Designing a small helical binder for a fungal A/B barrel protein

The target is a stress-response A/B barrel domain-containing protein from Microbotryomycetes: MGLITHIVSFTYAPTVSSSEKHLIASSFLALKERCALPKDFYANTQAEAESDEARVEGETLDGGRYIVECSGGCNNSPEGFSRGFEHTFILTFRNKQERDYYLDRDPAHQAFKEMLGGKLADDGKSKLIGVWVFDFEAGVFE

The starting design is a minibinder of 66 residues: STFEEVGERFMRMLRADGASPEQAREALRRVAARIRREPESFETFRLAVEQGRPPWEIFLLLRVIA

Here is the predicted structure of the unmutated complex.
């Protein structure tokens, strides 16, 4: 009962080609293979709990893969309520700590985000014009 | 602009986008943690907020979303 579901939907900029959308989607799905915890992740997480925003490094990435499931697809809902979102990805994490590491620290995920994001100097043109994110813990409704 | 001033504006942008007060505070804590690890990220954060970028894009520029 502690699994965390993380749902992300993208709307792509008009200049992004179909083949580039496919590359982005394939790269997102590959995160299941590429994301890994640092060594001693839970020992470092305990030390981090003593400090507000601890400076845990986690530079050695031999703590193993941790994404339980990563799936996604192109919207094919016939109902018309998808708000223009084109692709959705659904990830499952064992707990909040690993989900937070994925979001904030994981270097494979950082590299993927760099592929998506623009640069500030270039007006930060992103390949995306919309992002929607929703997380929940299975069975928790309050 | 200080981090406190930029951060308050960022939280107002999140609240306008539907975030609860608690969600906005947590979002700012995550930004602060990123900037603590990589102080150069403050310039990115400040400029993106000043440019009025949507909050999800600011998070993407800081590599803390998706």
């Amino acid at each position: 009962m502690g699994l965390i579901t993380h749902i992300v939907s993208f709307t792509y900029a008009p200049t992004v080609s179909s083949s580039e959308k496919h590359l982005i989607a394939s790269s997102f799905l590959a995160l299941k293979e590429r994301c890994a915890l640092p060594k001693d992740f839970y020992a470092n997480t305990q030390a981090e709990a003593e400090s507000d925003e601890a400076r845990v490094e986690g530079e050695t990435l031999d703590g193993g893969r941790y994404i339980v499931e990563c799936s996604g697809g192109c919207n094919n809902s016939p109902e018309g309520f998808s708000r223009g979102f084109e692709h959705t990805f659904i990830l499952t994490f064992r707990n909040k700590q690993e989900r937070d590491y994925y979001l904030d620290r994981d270097p494979a995920h950082q590299a993927f985000k760099e592929m998506l994001g623009g640069k500030l100097a270039d007006d930060g043109k992103s390949k995306l014009i919309g992002v929607w994110v929703f997380d929940f813990e299975a069975g928790v409704f309050e | 602009s200080t981090f406190e001033e930029v951060g308050e504006r960022f939280m107002r942008m999140l609240r306008a986008d539907g975030a609860s007060p608690e969600q906005a505070r947590e979002a700012l804590r995550r930004v602060a943690a990123r900037i603590r690890r990589e102080p150069e990220s403050f310039e990115t954060f400040r400029l993106a907020v000043e440019q009025g970028r949507p909050p999800w894009e600011i998070f993407l520029l800081l590599r803390v979303i998706a």

In the starting complex, the binder's second helix lies against a helical stretch of the target around Asp104 and Arg105. Its third and fourth helices meet the target loop carrying Leu120, and the fourth also reaches the strand at Ile129 to Val131. The binder's tail runs past target Lys113 and ends near target His6 and Phe10.

All structures and outcomes here are computed, with nothing measured in a laboratory. Each variant is built from, and compared with, the best design so far, called the incumbent. Mutations are always in the binder.

The first variant puts arginine in place of Ala33, arginine in place of Glu57 and phenylalanine in place of Ala66. Ala33, in helix 2, has no stable contact, and Glu57, in helix 4, only grazes target Gly124. The terminal Ala66 rests on target Phe10 and hydrogen bonds through its backbone to target His6, Tyr102 and His109. The variant comes out ahead in the prediction and becomes the incumbent.

Arg57 now forms a salt bridge with target Asp123 and hydrogen bonds to Ser126 and the backbone of Leu128. Phe66 nestles among target Val8, Phe10, Phe112, Lys113, Leu116, Leu128 and Val131, keeping the backbone bonds to Tyr102 and His109. Arg33 finds no lasting partner, and binder Thr44, Leu60 and Ile65 lose some packing. Filling a largely hydrophobic pocket and pairing with an acidic loop both plausibly help, but their shares cannot be separated here.

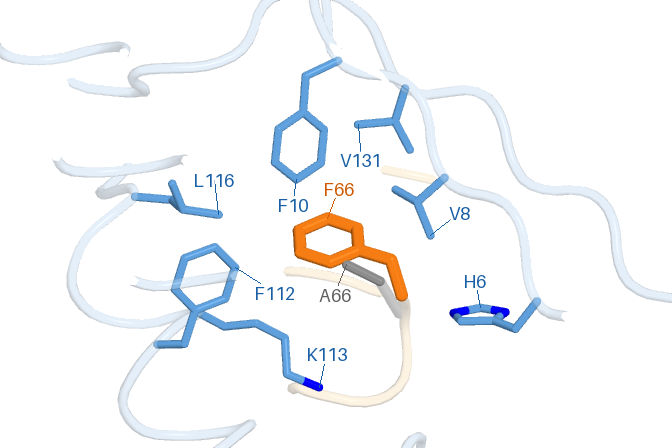
Phenylalanine (orange) in place of Ala66 (gray), with target His6, Val8, Phe10, Phe112, Lys113, Leu116 and Val131 in blue. Only one of the repeated predictions is pictured each time, with dashes for its possible hydrogen bonds; the text counts only contacts that most of the models share.

The next variant has arginine in place of Trp56, a helix 4 residue that lies across target Leu128, Ile129, Gly130 and Val131. Predicted affinity decreases sharply, and the incumbent stays. The calculation cannot place this binder reliably, so there are no new contacts to read. Glycine leaves a strand's surface open to a broad, flat ring, and a flexible, charged side chain is probably a poor cover for that patch.

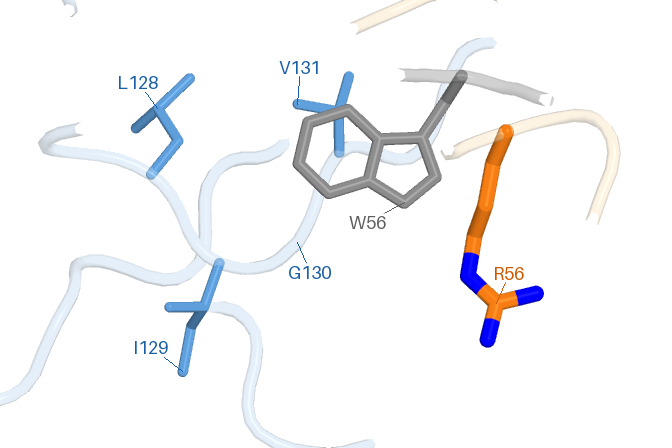
Arginine in place of Trp56, with target Leu128, Ile129, Gly130 and Val131.

Another variant combines leucine in place of Arg34, serine in place of Leu47 and leucine in place of Ile65. Arg34 brushes target Asp104 and Gln110, Leu47 in helix 3 leans on target Leu120, and the backbone of Ile65 bonds to target Lys113. The calculation strongly disfavors the combination, which is dropped. No dependable binding arrangement emerges. Losing a nonpolar partner for Leu120 is one possible cause, though any of the mutations could contribute.

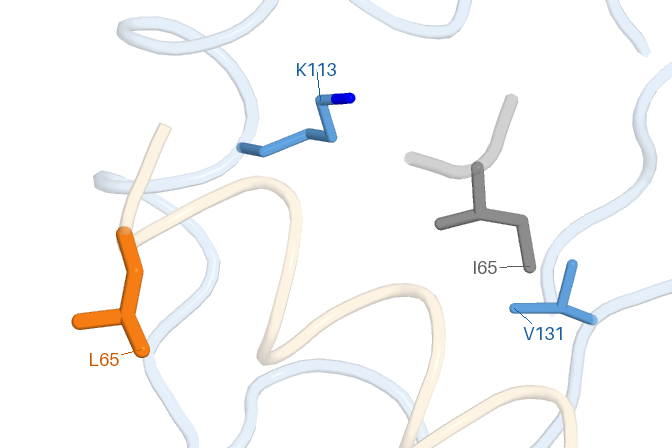
Leucine in place of Ile65, overlaid on the earlier design's pose, with target Lys113 and Val131.

Next comes valine in place of Leu61, which sits in helix 4 against target Leu120. This comes out behind in the prediction, and leucine stays. Valine still touches Leu120, and contacts even appear elsewhere, including a salt bridge from binder Arg33 to target Asp104. The contacts therefore do not explain the loss, although a shorter, beta-branched residue may cover the loop less fully or suit the helix less well.

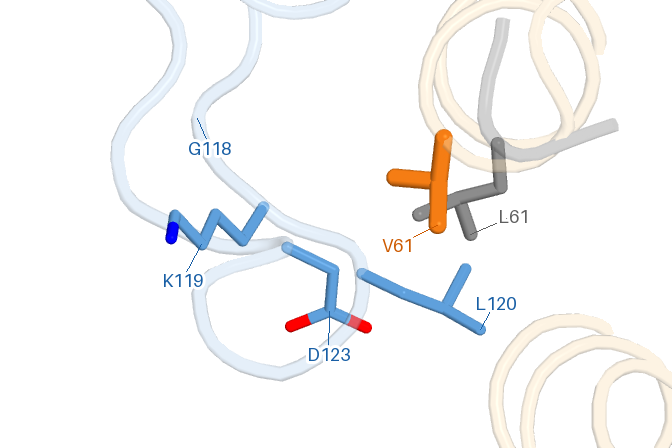
Valine in place of Leu61, with target Gly118, Lys119, Leu120 and Asp123.

The following variant carries valine in place of Thr44, lysine in place of Arg57 and valine in place of Ile65. Thr44 in helix 3 skims target Leu120, Arg57 holds target Asp123, Ser126 and Leu128, and Ile65 makes its backbone bond to target Lys113. Predicted affinity decreases, and the set is discarded. Both valines behave much like their predecessors. Lys57 keeps the salt bridge but loses the hydrogen bonds, and binder Phe66 trades target Phe112 and Lys113 for Val133. Lysine's amine probably cannot span the partners that arginine's guanidinium group reaches, though that mutation is not tested alone.

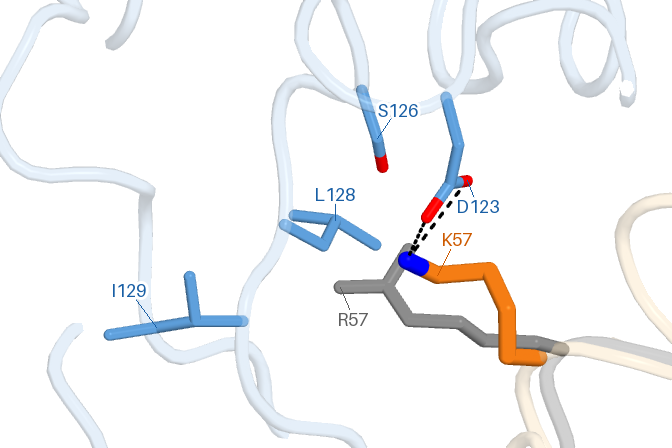
Lysine in place of Arg57, with target Asp123, Ser126, Leu128 and Ile129.

Arginine in place of Trp56 then appears alongside aspartate in place of Leu61 and valine in place of Phe66. The original residues cover the target's strand, its Leu120 and its pocket at Phe10, respectively. The variant falls far behind in the prediction and is set aside, with no trustworthy placement on the target. Since the Trp56 mutation causes a large loss alone, this says little about the other two.

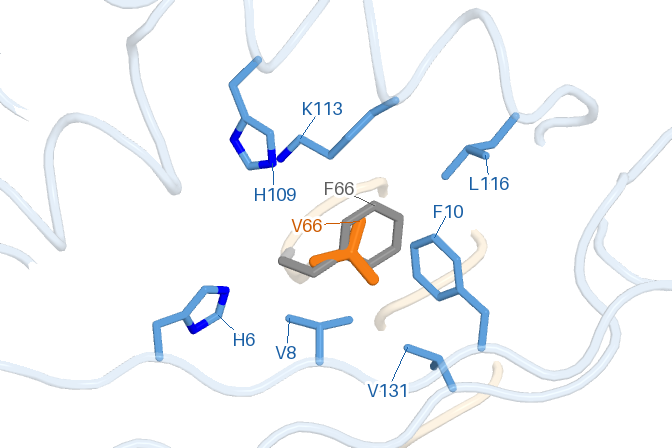
Valine in place of Phe66, with target His6, Val8, Phe10, His109, Lys113, Leu116 and Val131.

In helix 2, histidine in place of Arg30 changes a residue that forms a salt bridge with target Asp104. The calculation disfavors it, so arginine remains. His30 lies against target Asp100 and Asp104 and hydrogen bonds to the latter, while binder Arg33 picks up a salt bridge to Asp104. Binder Phe66 loses its contact with target Lys113, but these exchanges offer no clear cause.

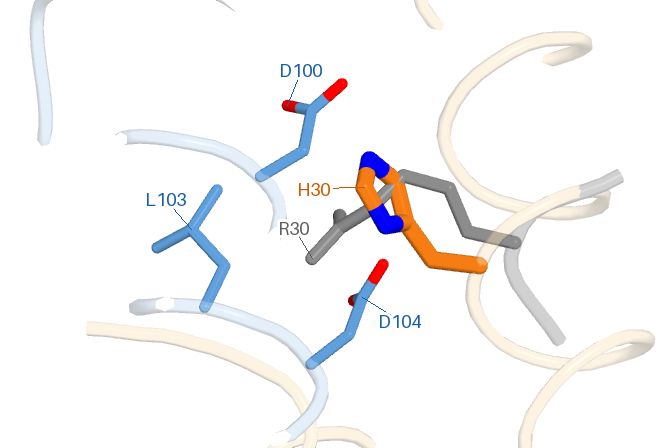
Histidine in place of Arg30, with target Asp100, Leu103 and Asp104.

The next set is lysine in place of Arg53, valine in place of Arg57 and lysine in place of Val64. Arg53, in the loop before helix 4, contacts target Leu120 and pairs with Asp123, which Arg57 also grips along with Ser126 and Leu128. Val64 in the tail lightly touches target Leu103, Asp104 and Lys113. Predicted affinity decreases steeply, leaving the incumbent in place. The bound arrangement is uncertain, but changing both arginines that face Asp123 may well loosen the hold on that loop.

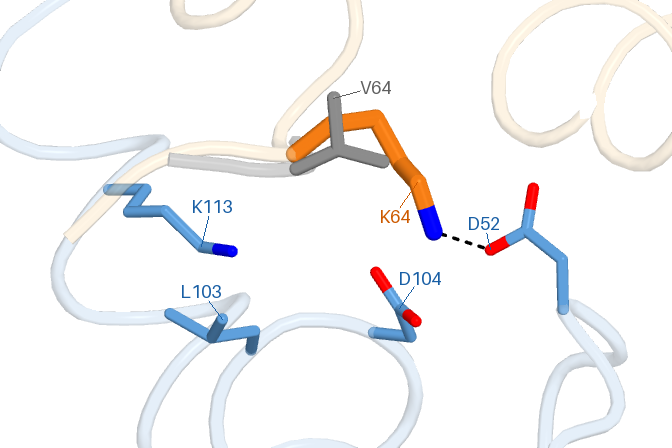
Lysine in place of Val64, with target Asp52, Leu103, Asp104 and Lys113.

A further variant has lysine in place of Arg30, glutamate in place of Arg37 and alanine in place of Arg57. Arg30 and Arg57 pair with target Asp104 and Asp123, respectively, while Arg37 in helix 2 lies against the similarly charged target Arg105. The result is heavily disfavored by the calculation and is not kept. It yields no reliable complex. Glutamate might be expected to complement Arg105, but any benefit could be masked by the other mutations, particularly the removal of Arg57.

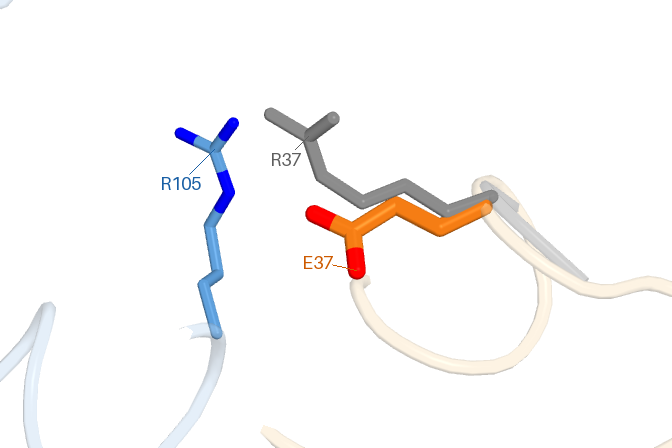
Glutamate in place of Arg37, overlaid on the earlier design's pose, with target Arg105.

Isoleucine in place of Arg30 again changes the partner of target Asp104. Predicted affinity is essentially unchanged, and the incumbent stays. Ile30 makes no persistent contact, but binder Arg33 bridges to Asp104, Arg63 bonds to target Gln110, and Ile65 meets target Val133. The Arg30 salt bridge thus looks replaceable. Arg33 also steps in for the histidine variant, so that loss probably reflects something particular to histidine.

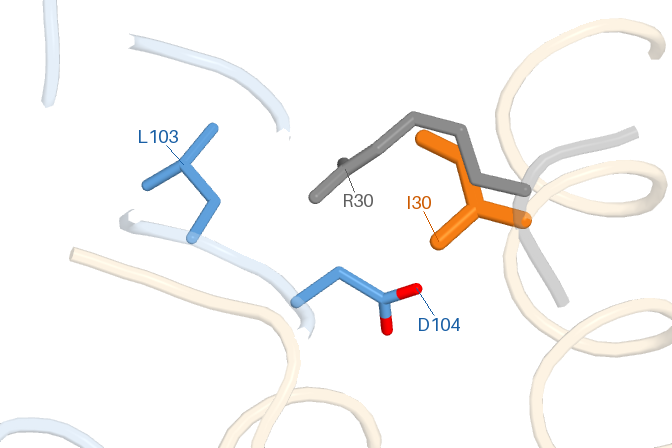
Isoleucine in place of Arg30, with target Leu103 and Asp104.

Phenylalanine in place of Leu61 revisits the helix 4 contact with target Leu120. Predicted affinity increases, making this the incumbent. The ring reaches target Lys119 and Asp123 as well as Leu120, and binder Arg57, Arg63 and Ile65 gain contacts too. Together with the valine result, this suggests that a larger nonpolar surface here covers the target loop better.

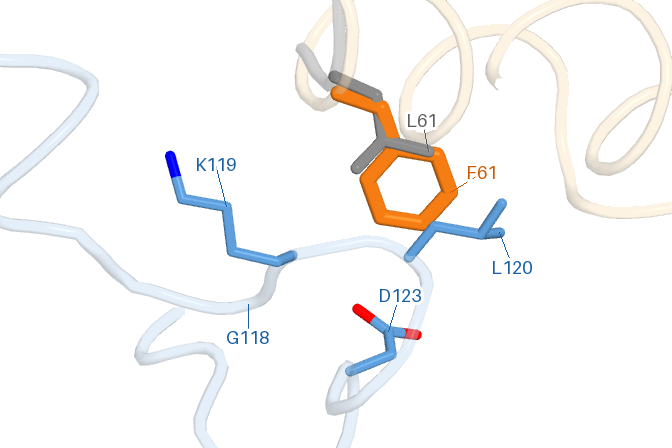
Phenylalanine in place of Leu61, with target Gly118, Lys119, Leu120 and Asp123.

In the tail, the next mutation is glycine in place of Arg63. The arginine's backbone bonds to target Gln110 and Lys113, while its side chain also bonds to Gln110, lies along Lys113 and forms a salt bridge with Glu114. The variant comes out behind in the prediction and is not adopted. Only the backbone bonds survive, and binder Leu60 loses its packing against Lys113. The missing side-chain interactions are a plausible cost in this setting.

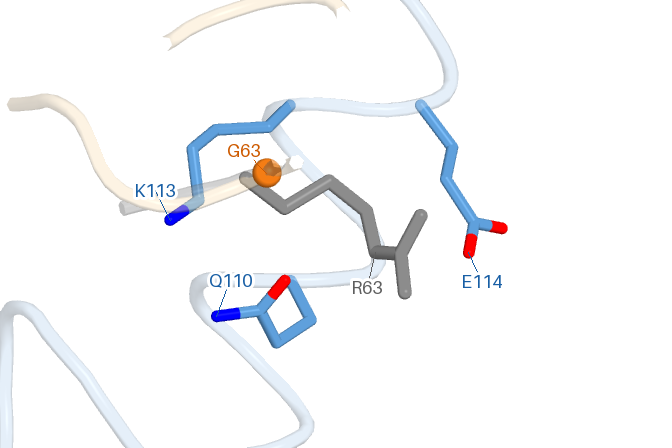
Glycine in place of Arg63, with target Gln110, Lys113 and Glu114.

Glycine in place of Arg63 is then joined by valine in place of Ile58 and isoleucine in place of Val64. Arg63 has the contacts just described, Ile58 in helix 4 has no regular target partner, and Val64 grazes target Leu103, Asp104 and Lys113. The calculation favors this variant, and all three mutations pass into the incumbent.

Gly63 again keeps only its backbone bonds, Val58 stays off the target, and Ile64 touches the same residues just as lightly. Binder Ile65 and Phe66 even lose some packing, so the contacts do not account for the gain. Because glycine alone is unfavorable, one or both companions presumably compensate, perhaps by altering how the helix and tail settle.

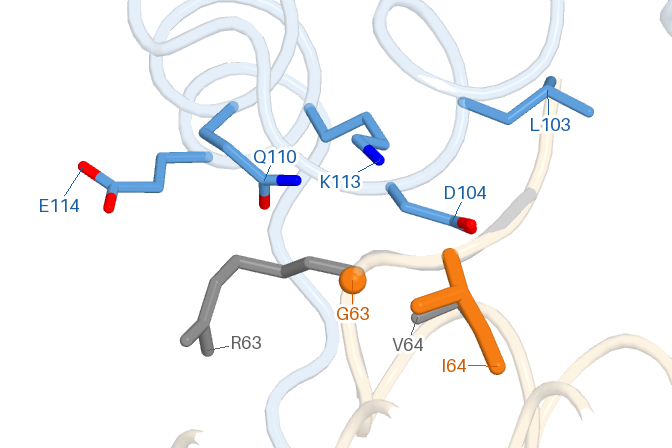
Glycine in place of Arg63 and isoleucine in place of Val64, with target Leu103, Asp104, Gln110, Lys113 and Glu114.

Valine in place of Arg57 now comes alone, changing the residue that engages target Asp123, Ser126 and Leu128. There is a large decrease in predicted affinity, and arginine is retained. Val57 makes no lasting contact, binder Leu47 parts from target Leu120, and Phe61 parts from Asp123. This isolates position 57 and suggests that its polar network also steadies the neighboring packing.

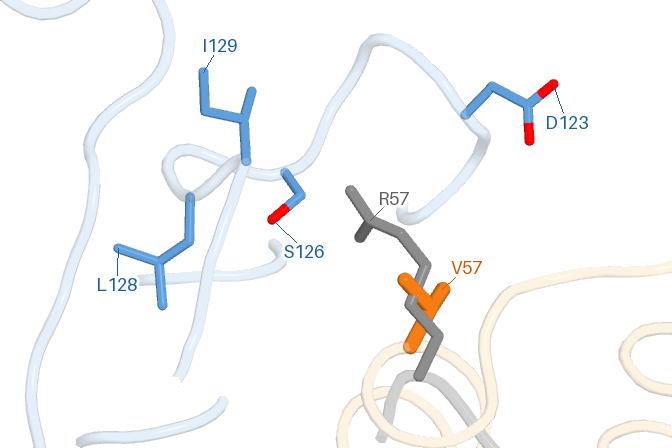
Valine in place of Arg57, with target Asp123, Ser126, Leu128 and Ile129.

Another variant puts valine in place of each of Gln51, Ile64 and Ile65. Gln51 in helix 3 just reaches target Leu120, Ile64 brushes target Leu103, Asp104 and Lys113, and Ile65 bonds to Lys113 through its backbone. It comes out far behind in the prediction and is dropped. No credible docked structure results, and the modest original contacts do not explain so large a loss. The tail may be sensitive to side-chain size, but a role for Gln51 cannot be excluded.

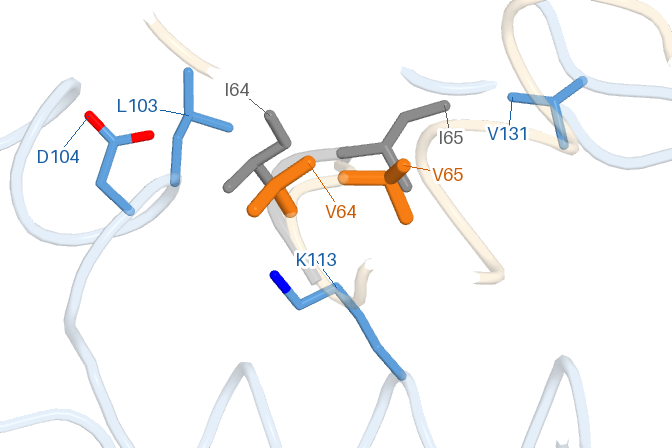
Valine in place of both Ile64 and Ile65, with target Leu103, Asp104, Lys113 and Val131.

Isoleucine in place of Arg57 again alters the link to target Asp123, Ser126 and Leu128. The calculation strongly disfavors it, and the incumbent stands. Ile57 only skims Ser126, and binder Phe61 again loses Asp123. As with valine, the likely trouble is that a hydrocarbon side chain supplies neither charge nor hydrogen bonds.

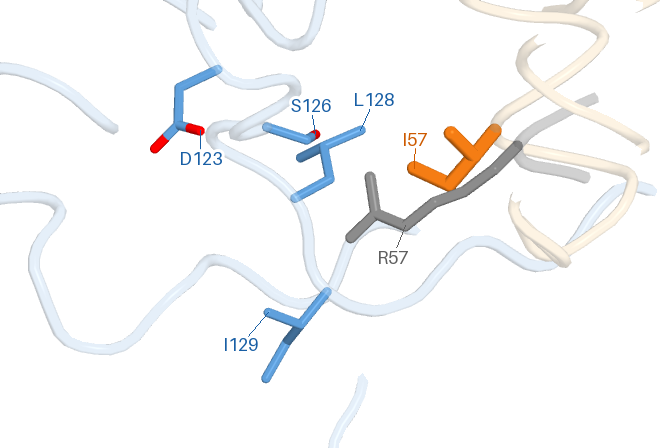
Isoleucine in place of Arg57, with target Asp123, Ser126, Leu128 and Ile129.

Methionine in place of Phe59 changes a helix 4 residue with no consistent target contact. Predicted affinity increases, and the mutation is kept. Met59 also stays clear of the target, while binder Leu60 gains contact with target Gly118 and Ile65 loses its backbone bond to target Lys113. An indirect effect through the binder's own packing is possible, but the contacts do not establish it.

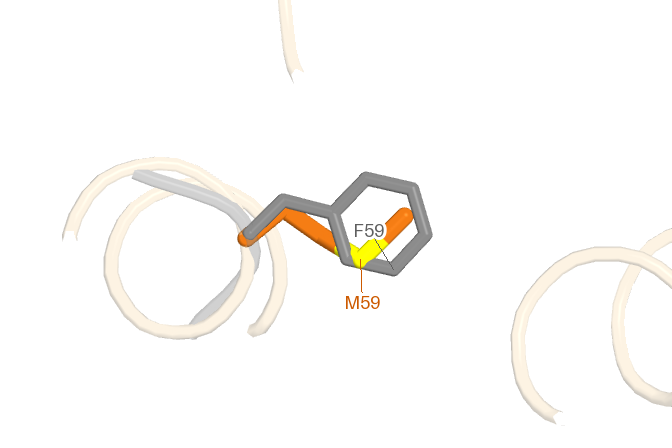
Methionine in place of Phe59, with no target residue near enough to draw.

This last incumbent is the best design overall, far ahead of the start in the prediction and with a confidently modelled interface. It carries the new residues Arg33, Arg57, Val58, Met59, Phe61, Gly63, Ile64 and Phe66.

Its sequence is: STFEEVGERFMRMLRADGASPEQAREALRRVARRIRREPESFETFRLAVEQGRPPWRVMLFLGIIF

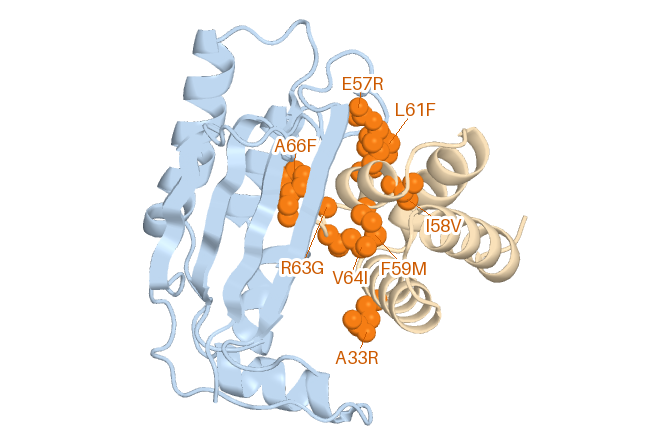
The final complex, with the target pale blue, the binder pale orange and side chains that differ from the start as orange spheres.

For this target, the predictions favor an interface carried by helix 4 and the tail. The clearest preferences are tryptophan at binder position 56 over the target strand around Gly130, arginine at 57 to engage target Asp123, Ser126 and the Leu128 backbone, and phenylalanine at 61 against the Leu120 loop. Phenylalanine at 66 fills the pocket by target Val8 and Phe10, while Leu47 and Arg53 add nonpolar and charged support at the target loop, though none of these three is tested alone. The tail's backbone supplies hydrogen bonds to target Tyr102, His109, Gln110 and Lys113.

The predictions argue against arginine at 56, nonpolar residues at 57 and a small branched residue at 61. Position 30 tolerates isoleucine but fares worse with histidine. Methionine is favored at 59 despite making no contact, and glycine at 63 is favored only in the company of Val58 and Ile64, so those three are best carried together.